Nanobody substitutions against an Ancylostomatidae ankyrin repeat protein

The target was an ankyrin repeat protein from Ancylostomatidae, possibly a single domain: MRGERSASKTSDEPPTEHQCSDALIAARLGHPNCLLRMSAEQLLQKDSLGETAMHKAARAKDYALAKLLLEKAPILRELTSLCGETPAHIAVAVGDDRIVELLLSGKTKDTLKAALTRDVNGTSVLIASVAHGNNKIALWLLKRFGKELASLPNVCKMTALHVAAAQANLDYIKNAIKCDPKSVDTRDVFGCTPCAYAVQGGNIYALRYLVEKAHAEISSVSCRADDGSTSSYHL

Starting nanobody (both chains numbered sequentially): QVQLQESGGGLVQAGGSLRLSCAVSGIIFSRYSVYWYRQAPGKQRELVAIITSVGGKKYADSAKGRFTISRDNTKNTVYLQMDNLKPEDTAVYYCNASLYGLEYWGQGTQVTVSS

Modelled complex:
Amino acid sequence: MRGERSASKTSDEPPTEHQCSDALIAARLGHPNCLLRMSAEQLLQKDSLGETAMHKAARAKDYALAKLLLEKAPILRELTSLCGETPAHIAVAVGDDRIVELLLSGKTKDTLKAALTRDVNGTSVLIASVAHGNNKIALWLLKRFGKELASLPNVCKMTALHVAAAQANLDYIKNAIKCDPKSVDTRDVFGCTPCAYAVQGGNIYALRYLVEKAHAEISSVSCRADDGSTSSYHL
Amino acid sequence: QVQLQESGGGLVQAGGSLRLSCAVSGIIFSRYSVYWYRQAPGKQRELVAIITSVGGKKYADSAKGRFTISRDNTKNTVYLQMDNLKPEDTAVYYCNASLYGLEYWGQGTQVTVSS
Repeated sequence: MRGERSASKTSDEPPTEHQCSDALIAARLGHPNCLLRMSAEQLLQKDSLGETAMHKAARAKDYALAKLLLEKAPILRELTSLCGETPAHIAVAVGDDRIVELLLSGKTKDTLKAALTRDVNGTSVLIASVAHGNNKIALWLLKRFGKELASLPNVCKMTALHVAAAQANLDYIKNAIKCDPKSVDTRDVFGCTPCAYAVQGGNIYALRYLVEKAHAEISSVSCRADDGSTSSYHL
Repeated sequence: QVQLQESGGGLVQAGGSLRLSCAVSGIIFSRYSVYWYRQAPGKQRELVAIITSVGGKKYADSAKGRFTISRDNTKNTVYLQMDNLKPEDTAVYYCNASLYGLEYWGQGTQVTVSS
């Protein structure tokens, strides 16, 4: 018992006199028996960031805890922090494939709602996965949720394709164009297409693919700079 | 190298005001959202305010009506104007710049509000 958890605390699997005061403490300390005794309502408790125990489990990459929480309170899949993040946003950021699949597999309305949720900046789980370089997760999400997820822009009207172009992520680009060929010329609030981001990043192979294989318009490499000036790049 | 530098902290009496600044370099600042967090000793870090890249603002309940977040993209700086300060506002204040969930943190500035 002592060597499995804090030396100053707690009994193991049998009923104990120890009972955590809230779900966030129980999740942080790894006390599954305390969590098992809590009602679904108690498991919805949020901290000062608006995070639930499920957000904490995702951040810690604790699949067993995430699975237990989801079984007891399925709504945890879709609850958001004060920054608008679901637990899946955190799972894609830390790159835990198992927790992403746990939260987003199946085709229930709750799973779809969680997958399509954007944070306060409009960031979807797909944008976040591409931005963090978690390409296996990004391609899984793209294959599973398709154009509906891939077309979700952030508050600047950037999509995951813009991000992938900026990062020279050719694997994502190829799959995104296959999923939605018209996305190649989508403009953000600065007038920038994915090509414009490839140019700005010096990503010549991404740029070549977008122009030559995805048929991006030549004018699409132009966009306004942040100070209101216009930039153009030749191919 | 990305750098976030907070300034403007210090000691102030209750009811007073401070203006915090977060100067940012090494990124295309206008595309980032900026968050102010605070953390008192022995307490969990909490969100104070958000300003998005397009100027949208959000405040924690503890900050509403007293604090104002703003940004100046020509100076790559975000401000937190803190009015009617209370002892419970005593904390280290951190700025955070975020794009797509990628984050950069400042080292923090101390705010102390005496009663």

All structures and binding effects were computed rather than measured.

According to the prediction, the p.Arg31Ile, p.Tyr100Phe variant bound far worse than the reference (the best design so far, initially the starting nanobody). In CDR1, Arg31 had lain against target Phe190 and Tyr197, hydrogen-bonding to the latter. In CDR3, Tyr100 had covered target Ile127, Ala131, Met158 and Val163. Both substitutions removed polar groups, and no reliable pose emerged to separate their effects.

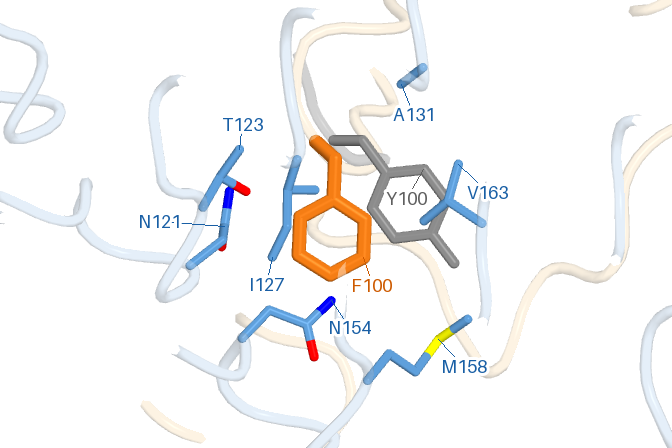
p.Tyr100Phe overlaid on the reference pose near target Ile127 and Met158, with the old side chain gray, the new orange and the target blue. Here and below, any dashes link polar atoms that lie close in one sampled model; the text counts only contacts that most of the models share.

With p.Arg31Val and p.Tyr35Trp, predicted binding got much worse, and the complex could not be modelled confidently. Valine lacked arginine's reach, while tryptophan may have been too bulky where CDR1 Tyr35 had touched target Cys83 and hydrogen-bonded to Asn121.

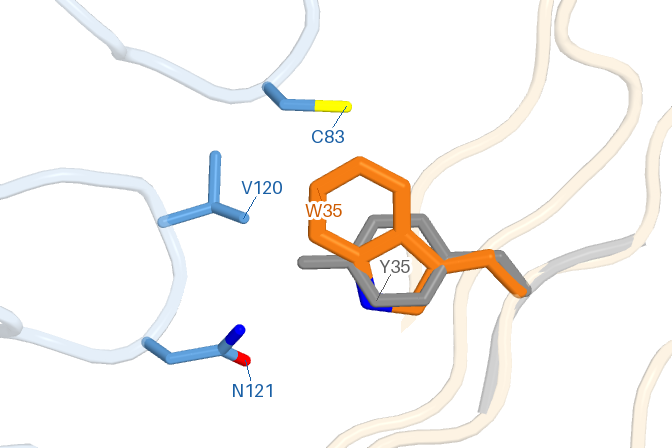
p.Tyr35Trp overlaid on the reference pose beside target Cys83, Val120 and Asn121.

For p.Ser33Gly with p.Thr52Leu, computed binding held about level, and the reference stayed. Glycine gave up a hydrogen bond to target Asn121, while the larger Leu52 in CDR2 settled against target Val120 and Asn121. Framework Gln44 also lost target Asp47, so gains and losses may have cancelled.

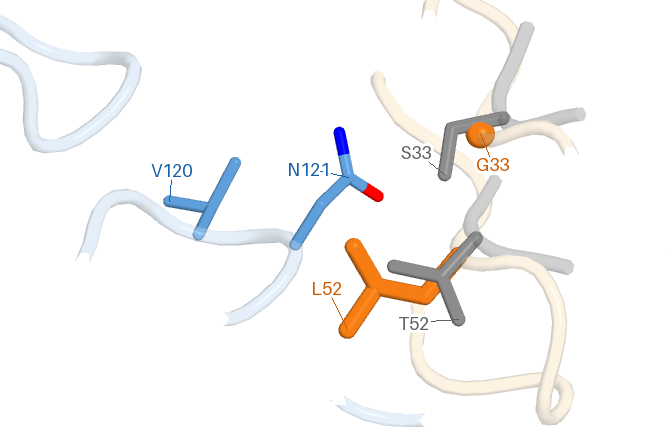
p.Thr52Leu and p.Ser33Gly beside target Val120 and Asn121.

On this prediction, p.Ser53Arg with p.Val54Asp made binding far weaker. These CDR2 positions had faced a target loop, Ser53 grazing Val155 and Cys156, and Val54 resting on Val155. Charges plausibly suited that nonpolar patch poorly, though no dependable pose was available to show it.

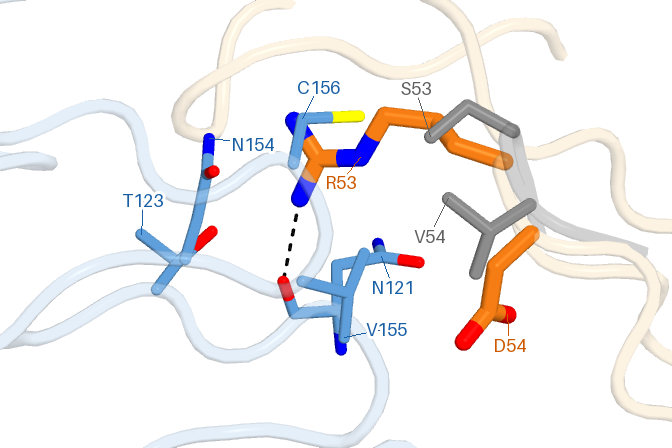
p.Ser53Arg and p.Val54Asp near target Val155 and Cys156.

The p.Ser30Arg, p.Lys57Thr variant was the stronger binder in the model and became the reference. Position 30 in CDR1 traded a hydrogen bond to target Asp226 for packing on Phe190, an aromatic surface suited to arginine's long, flat-ended side chain. Position 57 in CDR2 made no lasting contact either way, so Arg30 was the likelier, though untested, cause.

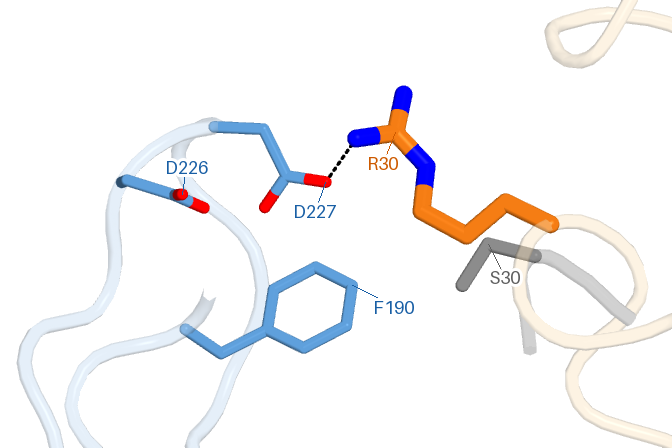
p.Ser30Arg near target Phe190 and Asp226.

According to the prediction, p.Val54Leu with p.Tyr100Ala bound far better, and both were carried forward. Leu54 lay against target Cys156 instead of Val155, while Ala100 only brushed the helical surface that tyrosine had covered. Elsewhere, binder Val2 reached target His234, Arg30 reached Ala225, and Arg31 left Phe190 and gained a hydrogen bond to Gln200. Removing the bulky ring may have let the nanobody seat differently, although Leu54 could also have contributed.

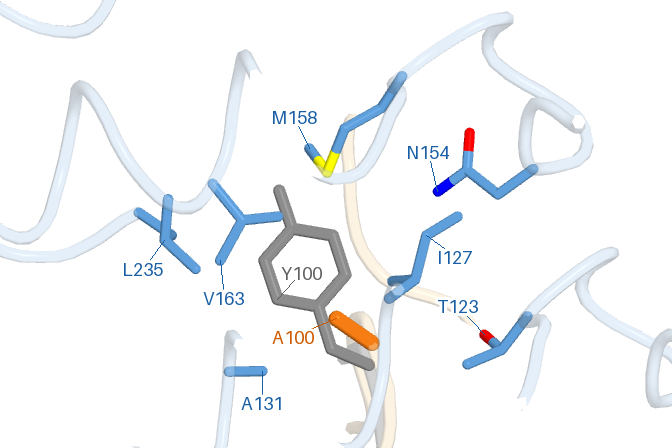
p.Tyr100Ala near target Ile127, Ala131, Met158 and Val163.

When it came to p.Ser33Ala with p.Ala100Gly, modelled binding got far worse. Ala33 touched target Asn121 without serine's hydrogen bond, and Gly100 no longer reached target Val163. Binder Tyr35 lost its bond to Asn121, and Leu102 slipped off target His132. Glycine may have made CDR3 too flexible.

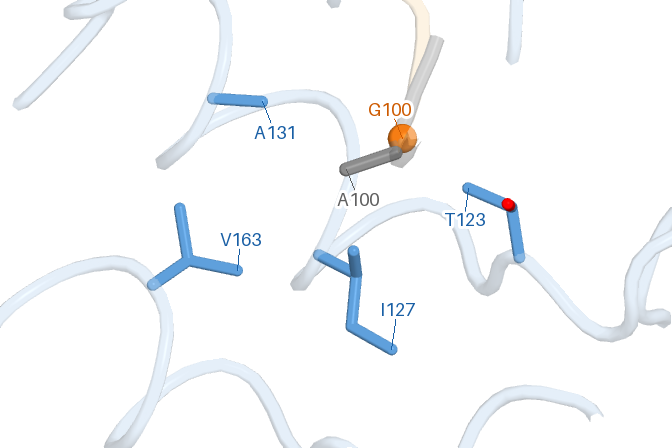
p.Ala100Gly near target Ile127, Ala131 and Val163.

With p.Arg30Gln and p.Ser98Asn, predicted binding worsened. Arg30 had contacted target Phe190 and Ala225 and hydrogen-bonded to the Arg224 backbone, whereas the shorter, neutral glutamine only leaned on Asp226. Position 98 in CDR3 hardly met target Asn121 before or after, which pointed toward the loss of arginine.

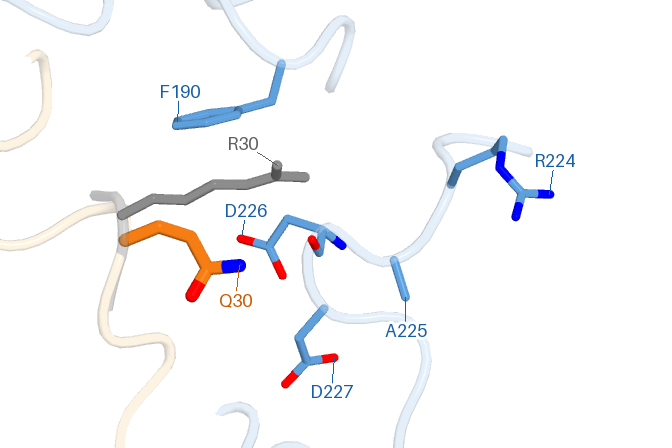
p.Arg30Gln near target Phe190, Arg224, Ala225 and Asp226.

On this prediction, p.Arg31Lys with p.Leu102Ile made binding much weaker. Lysine kept the charge and the hydrogen bond to target Tyr197, and touched Phe190, but lost the bond to Gln200. Ile102 in CDR3 retained leucine's contacts with target Ala131 and His132, while binder Val2, Arg30 and Leu99 each lost one. Arginine's broad guanidinium group perhaps mattered beyond its charge.

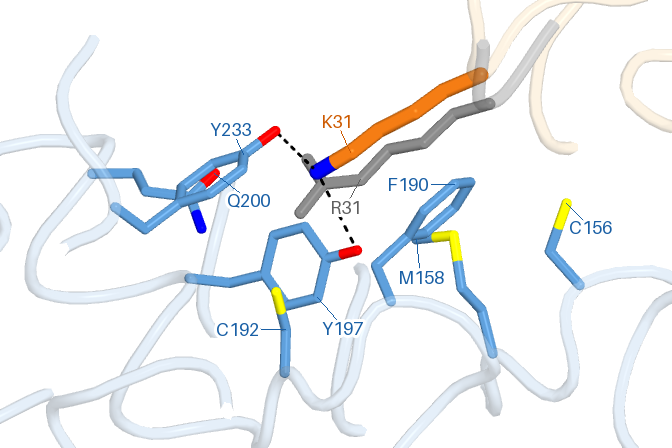
p.Arg31Lys near target Phe190, Tyr197 and Gln200.

The p.Ile28Leu, p.Ser33Ala variant was predicted to be the stronger binder and became the reference. Leu28 in CDR1 kept its packing and backbone hydrogen bond with target Leu235 and added Tyr197 and Gln200. Ala33 rested on target Asn121. Binder Arg31 gained target Met158 and Phe190, and Tyr35 gained Val120, as they lost their bonds to Gln200 and Asn121, respectively. Better packing apparently outweighed the hydrogen bonds, and Gly100 now looked the likelier problem in the earlier Ala33 variant.

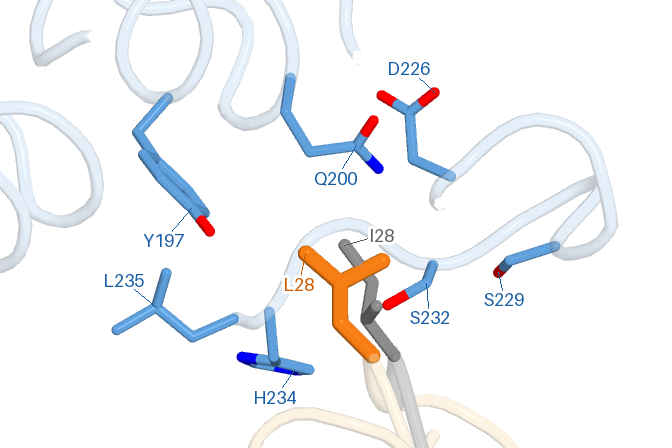
p.Ile28Leu near target Tyr197, Gln200 and Leu235.

According to the prediction, the p.Arg31Pro, p.Tyr32Lys variant bound far worse. No trustworthy pose was found. Proline could not reproduce arginine's bond to target Tyr197 and may have distorted CDR1, while lysine put a charge where Tyr32 had lain against the hydrophobic target Leu235.

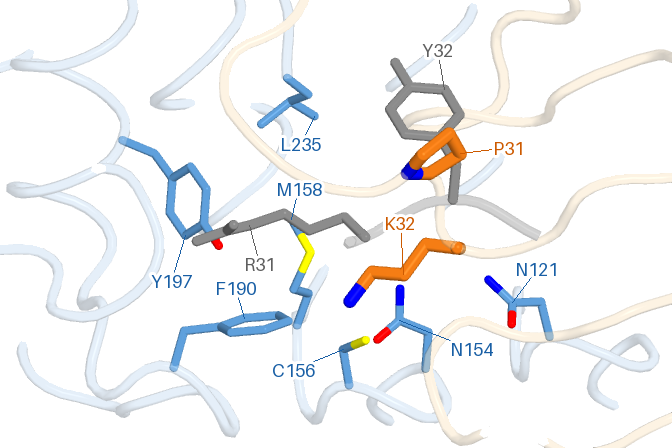
p.Arg31Pro and p.Tyr32Lys overlaid on the reference pose near target Phe190, Tyr197 and Leu235.

With p.Leu28Ile and p.Ser53Ala, computed binding stayed about where it was, and neither was kept. Ile28 only skimmed target Gln200 and Leu235, and Ala53 lost serine's hydrogen bonds to target Asn121. Binder Arg31 regained Gln200 but left Met158 and Phe190. The contacts did not explain why these losses cost so little.

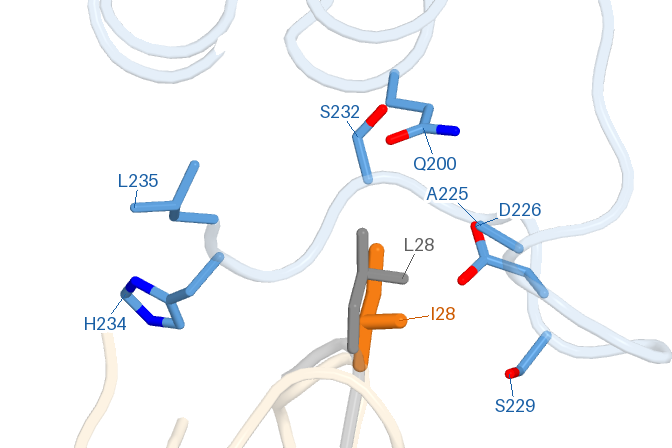
p.Leu28Ile near target Gln200 and Leu235.

For p.Arg31Leu with p.Ser53Trp, predicted binding worsened sharply, and the nanobody adopted another pose. Leu31 lay on target Met158 and Val163 with no bond to Tyr197, and Trp53 exchanged serine's bonds to Asn121 for packing on Cys156 and Phe190. The new hydrophobic contacts apparently did not compensate for the old arrangement.

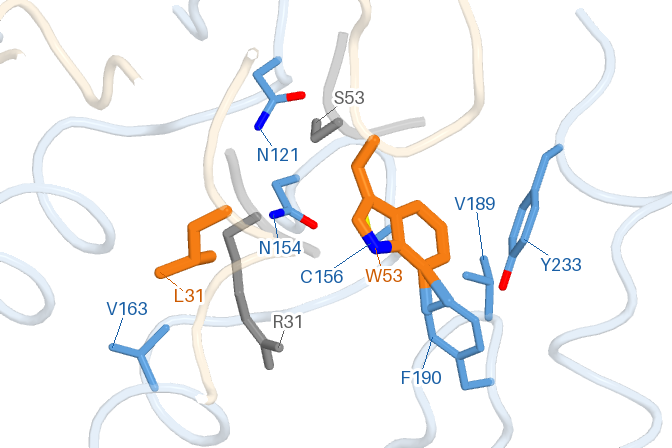
p.Arg31Leu and p.Ser53Trp near target Cys156, Val163 and Phe190, with the old binder overlaid on the new pose.

On this prediction, p.Arg31Phe with p.Gly101His made binding far weaker. Phe31 packed against target Met158, Phe190 and Tyr197 but could not hydrogen-bond to the tyrosine. His101 in CDR3 kept glycine's backbone bond to target His132 and added bonds to Glu85 and Asp119, yet binder Leu28 lost Gln200 and its backbone bond to Leu235. The CDR3 gains may have come at the expense of CDR1.

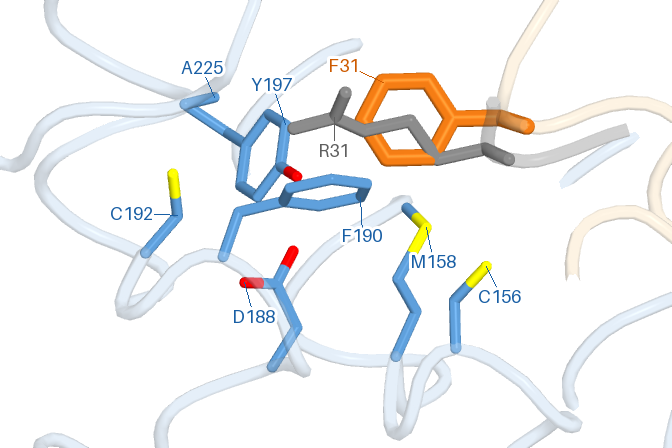
p.Arg31Phe near target Met158, Phe190 and Tyr197.

The best design carried p.Ile28Leu, p.Ser30Arg, p.Ser33Ala, p.Val54Leu, p.Lys57Thr and p.Tyr100Ala. It had a confidently modelled interface and was predicted to bind far better than the start: QVQLQESGGGLVQAGGSLRLSCAVSGILFRRYAVYWYRQAPGKQRELVAIITSLGGTKYADSAKGRFTISRDNTKNTVYLQMDNLKPEDTAVYYCNASLAGLEYWGQGTQVTVSS

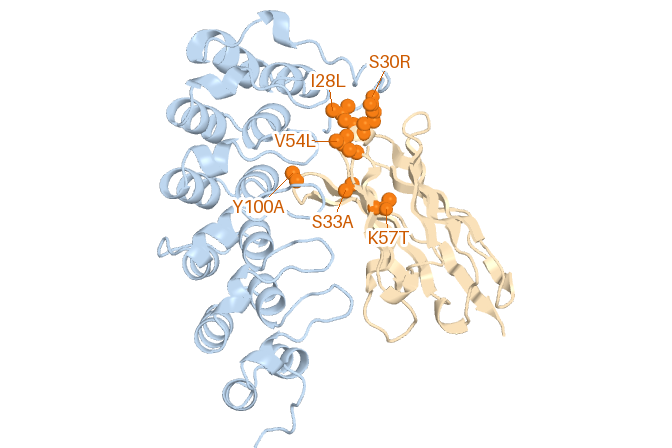
The final complex, with the target pale blue, the binder pale orange and the substituted side chains as orange spheres.

The predictions favored arginine at binder positions 30 and 31, against target Phe190 and, for Arg31, Met158 and Tyr197. Every variant replacing Arg31 fared far worse, although each carried a second substitution. They also favored an aliphatic residue at 28 beside target Leu235, alanine at 33 against Asn121, leucine at 54 against Cys156, and alanine at 100 rather than tyrosine or glycine. Binder Tyr32, Tyr35, Gly101 and Leu102 supplied further contacts, as did the untested framework residues facing target Asp47 to Leu49 and Leu82. Changes to avoid, all judged in pairs, included charges at 32, 53 or 54, tryptophan at 35 or 53, and histidine at 101.